Biochemist: The target is an FR47-like protein from Bacillaceae.

Target sequence: MYIVKANVNDAKALAHVHVDSWRETYEGIMPKEVLDKKSYEQREGLWRKILQEQQSHVYVAKTVAGKIIGFADGGKERTGSYEYEGELYAIYILKEYQRNQLGKRLLKAVAADLYKNGYQSMLVWVVANNPSKYFYEAVQGSFIDEKNIEELHVKEIAYGWKDIKILLI

Starting minibinder: MDPWDKFIEAMEKAKSPEEVVEALRRLLRELGLSPEDAEEVVRLFREHLPNLAEGALAGGGDDIFLHMRVRRDIRRFIRQVRRSR

Folding the sequences together gives this model.
């Protein structure tokens, strides 16, 4: 498995991984009608725009055969409500490939690119019932905040790294 | 269409900070706030969500979690303005 920066030709594969992994991640956590709203075609259009306009820093995980099976992206923290300059927007890996420290490698790739671009800190939001919150704690993420999202019947937790370089070690 | 959905869509399409604020003003007008109260909510929005006010949501894609957090914060600002009357 290897990690590379995405390009616009990856948009279709990114859309499939995103939709499939999103559904796998939130099955049993969120209502089915919310899970069913994502479409491959809508998501491909969004990824194509993101990649063409370089709206975020996008990395893909590939098998040796070149199949995209995971991704992460990040950029400027979107609200401005926190004293964190950057944000991990998404990280998803297809369930059957969730091994070999792939999540940590994707996170490191995004963090390195953000640091190279002048971001000295980063945060991430994660659904509390998503087991991946323990992953952020294991890589020394500090609790920042939590918020109930009543419409989705979930709680979200924000973790952060005040010194983004800790993720590069 | 739900006024909140219209607002999020306009935020995603906004090309300037001015378009972001105008989208918020339109939302607040549809929710029945006076122009005076709407401007106080705009002030709180700029103070507490400055990156959104500069257009950071543009290109944020289909991020339902972010959208819901933004709705929550704006509802909080509205309640704050109403309490201070």
């Amino acid at each position: 498995m290897y990690i590379v920066k995405a390009n616009v030709n990856d948009a279709k594969a990114l859309a499939h991984v995103h939709v499939d992994s999103w559904r796998e991640t939130y099955e049993g956590i969120m209502p089915k009608e919310v899970l069913d709203k994502k479409s491959y075609e809508q998501r491909e259009g969004l990824w194509r725009k993101i990649l063409q306009e370089q709206q975020s820093h996008v990395y893909v995980a590939k098998t040796v055969a070149g199949k995209i099976i995971g991704f992460a992206d990040g950029g400027k923290e979107r609200t401005g409500s926190y004293e964190y300059e950057g944000e991990l927007y998404a990280i998803y890996i297809l369930k059957e490939y969730q091994r070999n420290q792939l999540g940590k490698r994707l996170l490191k790739a995004v963090a390195a690119d953000l640091y190279k671009n002048g971001y000295q800190s980063m945060l991430v939001w994660v659904v509390a019932n998503n087991p991946s919150k323990y992953f952020y704690e294991a890589v020394q993420g500090s609790f920042i905040d939590e918020k109930n999202i009543e419409e989705l019947h979930v709680k979200e937790i924000a973790y952060g790294w005040k010194d983004i370089k800790i993720l590069l070690i | 269409m739900d006024p909140w959905d219209k607002f999020i869509e306009a935020m995603e399409k906004a090309k300037s900070p001015e378009e972001v604020v105008e989208a918020l003003r339109r939302l607040l007008r549809e929710l029945g706030l006076s122009p005076e109260d709407a401007e106080e909510v705009v002030r709180l929005f700029r103070e507490h969500l400055p990156n959104l006010a500069e257009g950071a949501l543009a290109g944020g894609g289909d991020d339902i979690f972010l959208h819901m957090r933004v709705r929550r914060d704006i509802r909080r600002f509205i309640r704050q303005v109403r309490r201070s009357r």

Every structure and outcome here is a model's prediction, untested by experiment.

The first trial swaps the binder's Leu52Pro, Asp62Met and Arg72Gln. What happens?

Structural biologist: Predicted affinity falls sharply, and the complex cannot be modelled reliably. Leu52, in helix 4, makes backbone hydrogen bonds with the target's Arg78 and Thr79; proline lacks an amide hydrogen and may disrupt them. Asp62, in a loop, only grazes target Lys38, while Arg72, in helix 5, lies against target Lys147. The swaps' separate effects are unknown.

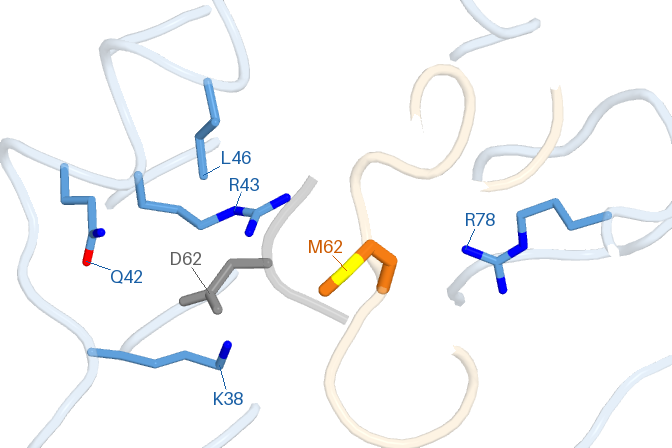
Asp62Met overlaid on the earlier pose near target Lys38 and Arg43, with the old side chain gray, the new orange and target residues blue. The close-ups each come from a single predicted structure, whose polar contacts are dashed; the text goes by what most predictions agree on, which may be fewer bonds.

Biochemist: What about Gly59Ser with Leu66Asp?

Structural biologist: That comes out far behind in the prediction. Ser59, in the loop, hydrogen-bonds to target Arg78, and Asp66, in helix 5, replaces leucine's packing on that arginine with a salt bridge. However, the binder's Asp63 leaves Arg78 for other partners, and its Asn51 loses a backbone bond to target Thr79. The new bonds seem to displace useful ones.

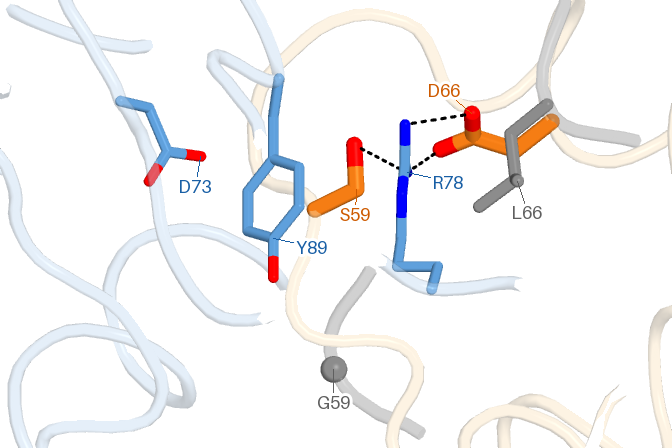
Gly59Ser and Leu66Asp near target Arg78, with the old binder overlaid on the new pose.

Biochemist: And Pro50Leu, Phe65Tyr and Arg69Leu?

Structural biologist: They are predicted to be very harmful, leaving the binder's placement uncertain. Pro50, in helix 4, rests on target Gly80. In helix 5, Phe65 faces a largely nonpolar patch including target Tyr26, Met30, Val127 and Leu152, where a hydroxyl may fit poorly. Arg69 packs on target Trp125 and pairs with Glu156, a salt bridge leucine cannot make.

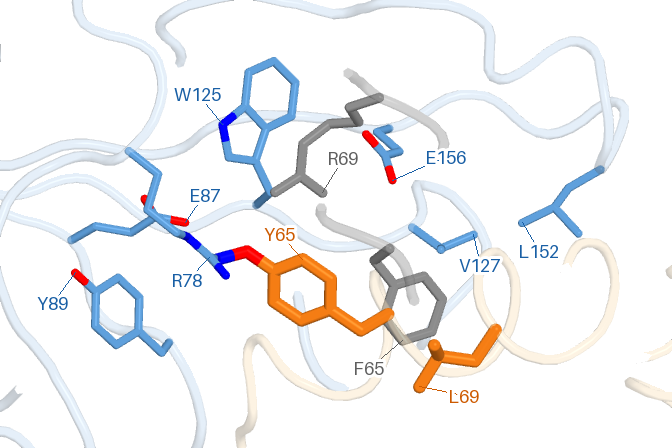
Phe65Tyr and Arg69Leu near target Trp125, Val127 and Glu156.

Biochemist: How do Leu49Lys, Gly59Ala and Asp62Ser fare?

Structural biologist: Predicted affinity falls. Lys49, just before helix 4, trades packing on target Thr79 for a hydrogen bond to Ser81. Ala59 meets target Arg78, and Ser62 makes only glancing contacts. Meanwhile the binder's Leu52 and Met68 stop packing on target Thr79 and Glu151, respectively, which may outweigh the gains.

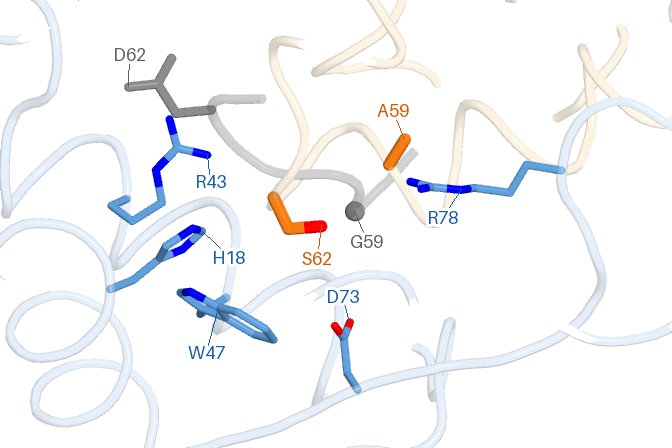
Asp62Ser and Gly59Ala near target Arg43 and Arg78, with the old binder overlaid on the new pose.

Biochemist: Suppose we take Asn51Asp and Phe65Glu.

Structural biologist: The pair lands far behind in the prediction, without a trustworthy pose. Asn51, in helix 4, hydrogen-bonds to the backbone of target Glu77, and aspartate's side chain cannot donate such a bond. Glu65 would put a negative charge on the nonpolar patch, beside target Glu156. Either could be costly.

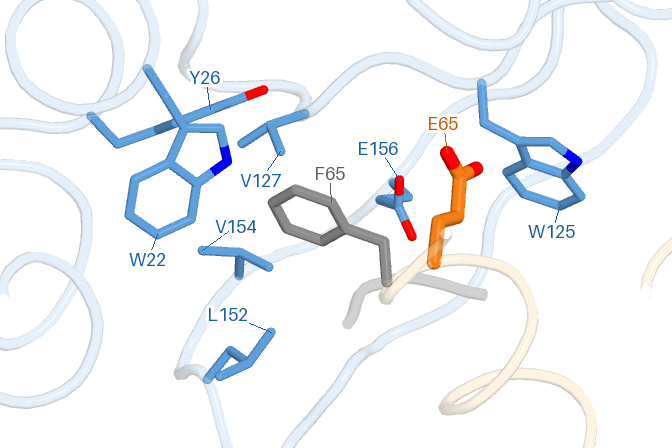
Phe65Glu overlaid on the earlier pose near target Tyr26, Val127 and Glu156.

Biochemist: What do Leu49Phe, Gly61Arg and Phe65Leu do?

Structural biologist: Predicted affinity rises, and this becomes the incumbent, with all three swaps retained. Gly61, in the loop, had no stable contact. Arg61 now forms a salt bridge with the target's Asp73, hydrogen-bonds to its Ser56, packs on its Ile50 and Tyr89, and bonds through the backbone to its Arg43. Phe49 still rests on target Thr79, and Leu65 keeps target Met30, Val127 and Glu156 while releasing Tyr26 and Leu152. The long, charged arginine is the likeliest contributor, though it is not tested alone.

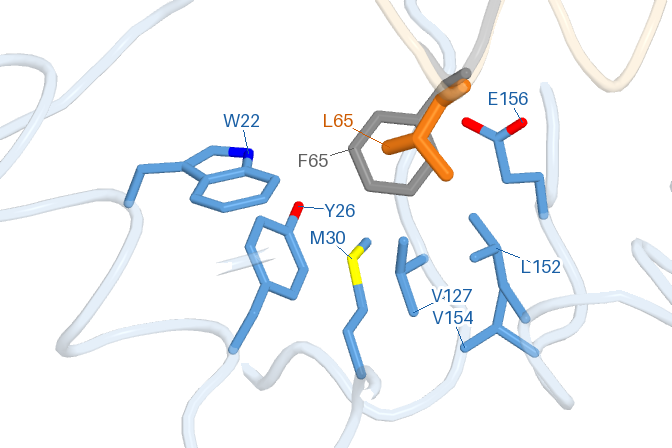
Phe65Leu near target Tyr26, Met30, Val127 and Leu152.

Biochemist: Next come Leu66Ala, Arg69His and Arg71Gln.

Structural biologist: Against the new incumbent, predicted affinity drops steeply, and no dependable complex emerges. Alanine offers target Arg78 less packing surface, and histidine is shorter than Arg69 and mostly neutral. Glutamine cannot keep the salt bridge from Arg71, also in helix 5, to target Glu151.

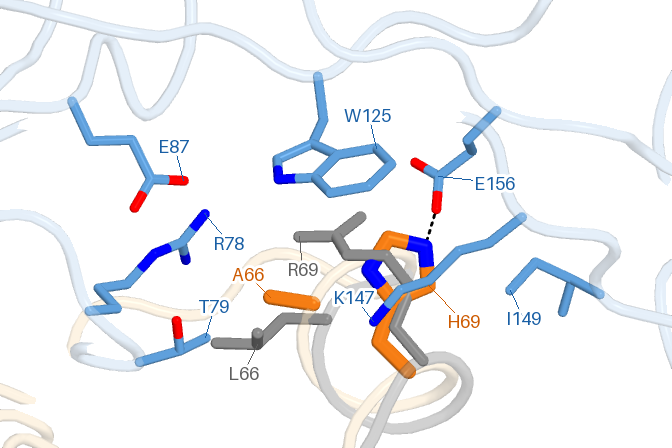
Arg69His and Leu66Ala near target Arg78, Trp125 and Glu156.

Biochemist: How about Leu52Tyr, Met68Leu and Arg71Pro?

Structural biologist: The prediction puts them far behind and cannot settle the binder's position. Tyrosine adds bulk by target Arg78 and Thr79, and branched leucine may fit target Ile149 and Glu151 less well than flexible Met68. Proline removes Arg71's charge and could kink helix 5.

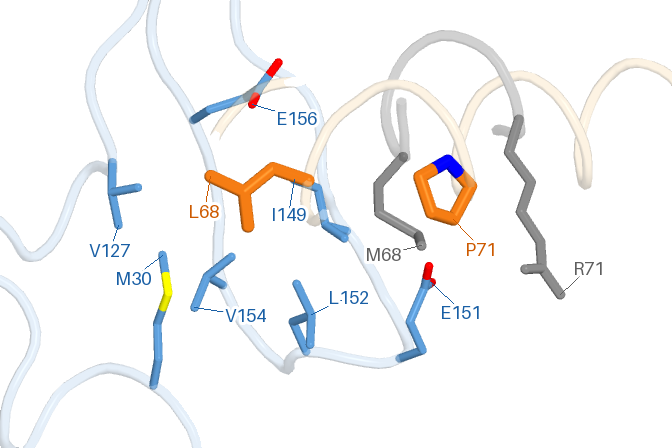
Met68Leu and Arg71Pro near target Ile149, Glu151 and Leu152.

Biochemist: And Pro50Leu, Gly59Thr and Arg69Phe?

Structural biologist: These are predicted to be strongly harmful, with the pose in doubt. Pro50's contact with target Gly80 is at stake again, and threonine may restrict the loop where Gly59 only brushes the target. Phenylalanine could pack on target Trp125 but offers Glu156 no charge.

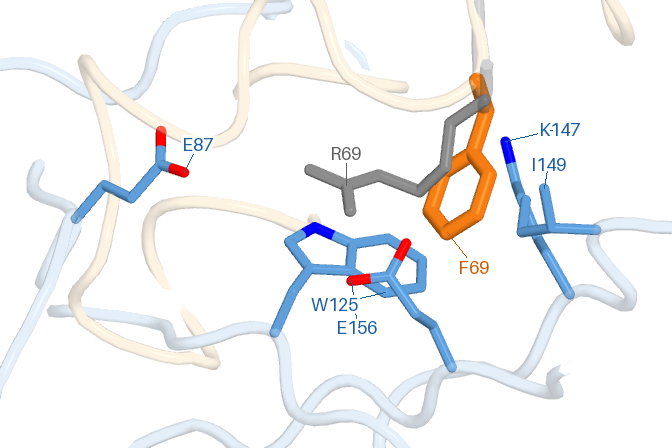
Arg69Phe overlaid on the earlier pose near target Trp125, Lys147 and Glu156.

Biochemist: What follows from Leu66Gly and Arg71Glu?

Structural biologist: Predicted affinity plunges, and the modelled arrangement is unreliable. Glycine removes the side chain touching target Arg78 and tends to destabilize helices. Glu71 would turn attraction to target Glu151 into repulsion.

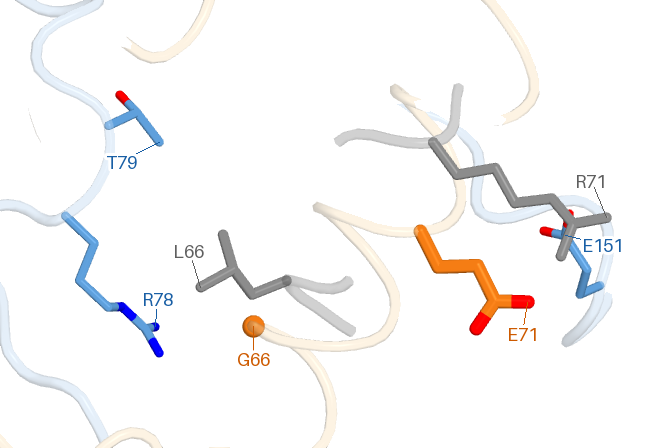
Leu66Gly and Arg71Glu near target Arg78 and Glu151.

Biochemist: Consider Leu52Ile, Ile64Leu and Asp73Glu.

Structural biologist: They are predicted to be harmless but no better, so the incumbent stays. Ile52 keeps the backbone bond to target Arg78 and the packing on Thr79, though not the bond to Thr79. Position 64, in helix 5, shifts from target Val34 to Leu152. Further along that helix, Glu73 preserves aspartate's salt bridge to target Lys147. Similar chemistry apparently suffices.

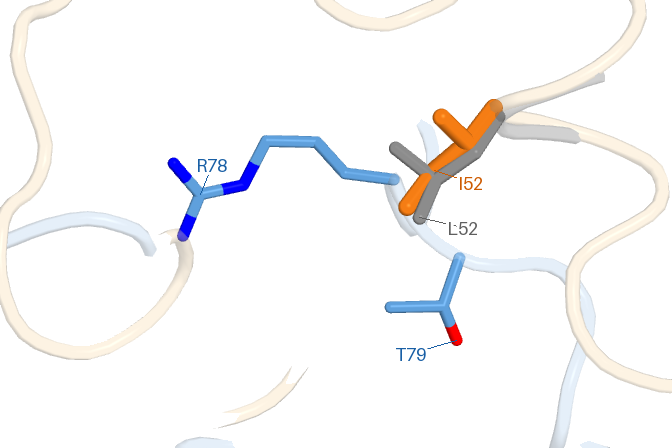
Leu52Ile beside target Arg78 and Thr79.

Biochemist: What of Asp63Glu with Arg69Met?

Structural biologist: That falls well behind in the prediction, with no convincing pose. Glutamate keeps the charge that the loop's Asp63 presents to target Arg78. Methionine has much of arginine's length but cannot form its salt bridge to target Glu156, making it the likelier culprit.

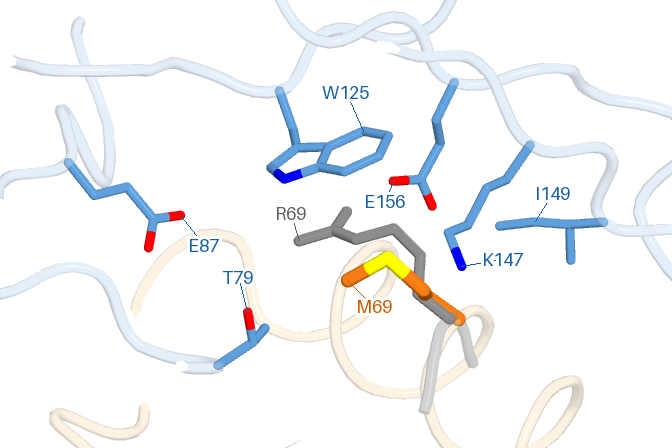
Arg69Met near target Trp125, Lys147 and Glu156.

Biochemist: And Phe49Thr, Asp63Glu and Arg69Trp?

Structural biologist: Predicted affinity falls a long way. Thr49 only skims target Thr79 and Ser81, while Glu63 still pairs with target Arg78. Trp69 packs on target Trp125, Lys147, Ile149 and Glu156, as arginine did, but the salt bridge is gone. So is the one from binder Arg71 to target Glu151. Packing alone seems insufficient here.

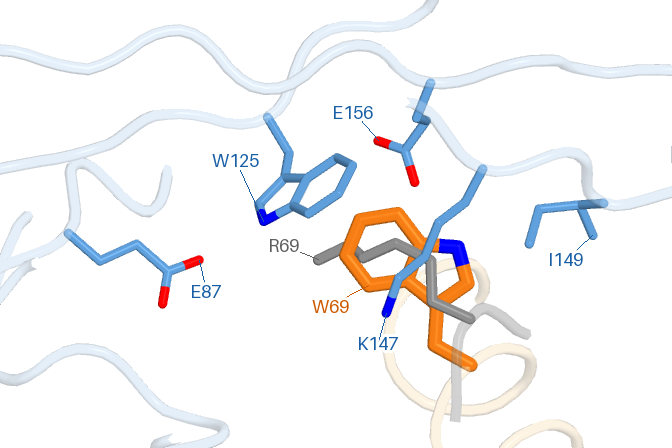
Arg69Trp near target Trp125, Ile149 and Glu156.

Biochemist: Now Phe49Thr with Arg72His?

Structural biologist: This comes out ahead in the prediction, and both swaps enter the incumbent. Thr49 again gives up phenylalanine's packing on target Thr79. His72 loses arginine's hydrogen bond to the backbone of target Asn148 but still packs on Lys147, without placing a full positive charge beside it. The binder's Asp62 also gains a backbone bond to target Arg43. Reduced repulsion is plausible, but neither swap is isolated.

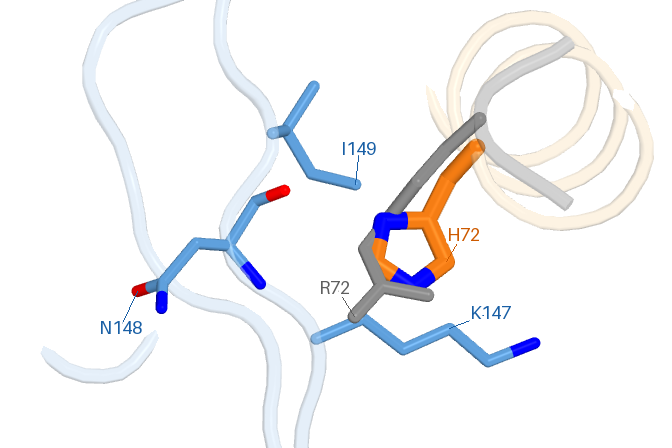
Arg72His near target Lys147, Asn148 and Ile149.

Biochemist: Where do Leu52Trp and Leu66Asp take us?

Structural biologist: Far behind the incumbent, in the prediction. Bulky Trp52 loses the backbone bonds to target Arg78 and Thr79, and binder Asn51 lets go of target Glu77. As before, Asp66 pairs with target Arg78 while binder Asp63 stops doing so, suggesting that the acids compete.

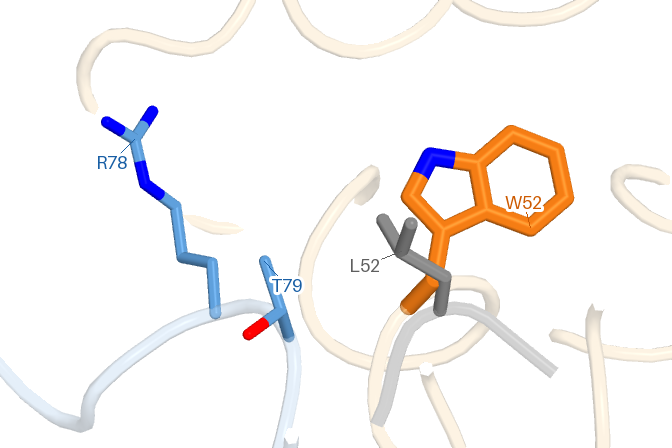
Leu52Trp beside target Arg78 and Thr79.

Biochemist: What about Asp62Met and Arg75Glu?

Structural biologist: They are predicted to be harmful. Asp62 now has a salt bridge to target Arg43 and backbone bonds to Lys38 and Arg43; methionine keeps only a faint touch on Arg43. In helix 5, Glu75 loses arginine's salt bridge to target Glu151. Binder Asp63 also leaves target Arg78, so lost charge pairing probably explains the decline.

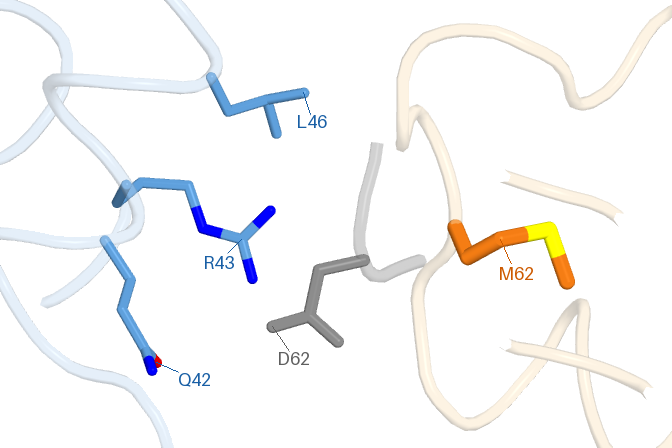
Asp62Met near target Gln42, Arg43 and Leu46.

Biochemist: How do Arg61Met, Leu66Tyr and Asp73Leu compare?

Structural biologist: Predicted affinity falls heavily. Met61 loses arginine's whole network, including the salt bridge to the target's Asp73. Tyr66 still packs on target Arg78, but the binder's Leu73 exchanges a salt bridge with target Lys147 for packing on Thr79. Nonpolar side chains appear to be poor substitutes for these charges.

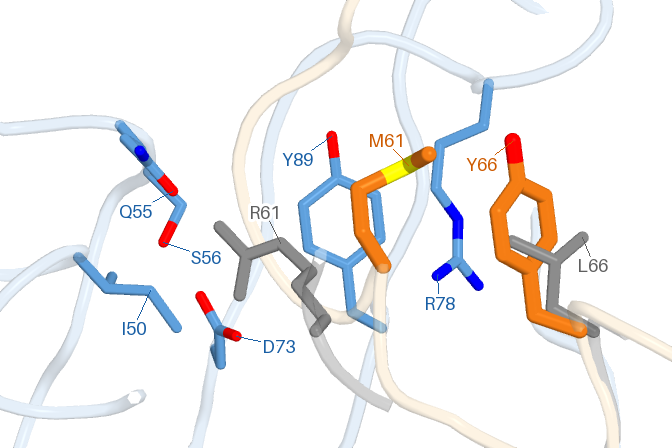
Arg61Met and Leu66Tyr near target Asp73, Arg78 and Tyr89.

Biochemist: And Ile64Phe with Met68Phe?

Structural biologist: Predicted affinity is about level, so the incumbent remains. Phe64 packs on target Trp22, and Phe68 on target Ile149, Glu151 and Leu152, just as their predecessors do. The rings seem to fit without adding much.

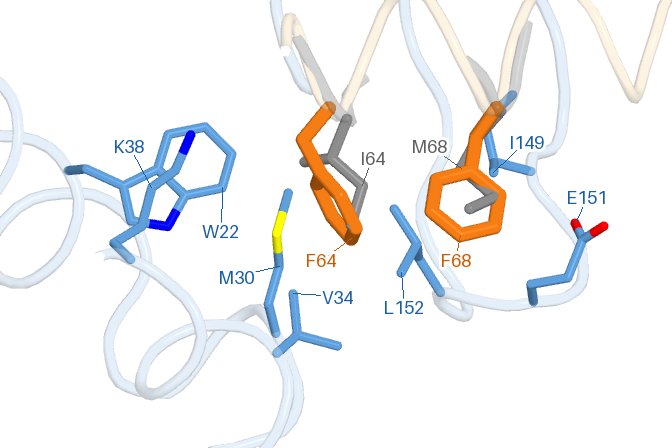
Met68Phe and Ile64Phe near target Trp22, Ile149 and Leu152.

Biochemist: Which design is best overall?

Structural biologist: The one carrying Leu49Thr, Gly61Arg, Phe65Leu and Arg72His. It is far ahead of the start in the prediction, with a confidently modelled interface.

Final sequence: MDPWDKFIEAMEKAKSPEEVVEALRRLLRELGLSPEDAEEVVRLFREHTPNLAEGALAGGRDDILLHMRVRHDIRRFIRQVRRSR

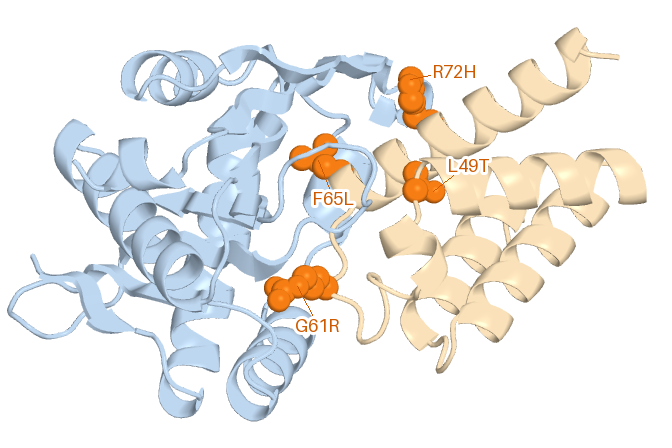
The whole final complex, with the target pale blue, the binder pale orange and side chains that differ from the start as orange spheres.

Biochemist: What does this target want from a binder?

Structural biologist: The predictions favor complementary charges around nonpolar packing, although combined swaps leave individual contributions uncertain. Binder positions 50 to 52 hold the target's loop from Glu77 to Gly80, using proline, asparagine and leucine or isoleucine. In the binder's following loop, Arg61 reaches target Asp73, while acids at 62 and 63 meet target Arg43 and Arg78.

Along helix 5, the predictions favor nonpolar side chains at 64, 65, 66 and 68, with room for rings at 64 and 68. They favor arginine at 69 for target Glu156 and at 71 and 75 for Glu151. Beside target Lys147, the favored binder residues are histidine at 72 and an acid at 73.

Avoid replacing Arg69, since every variant that does so falls far behind in the prediction. The predictions also caution against proline or large rings at 52, acids at 65 or 66, glycine or proline within helix 5, and removing or reversing the paired charges.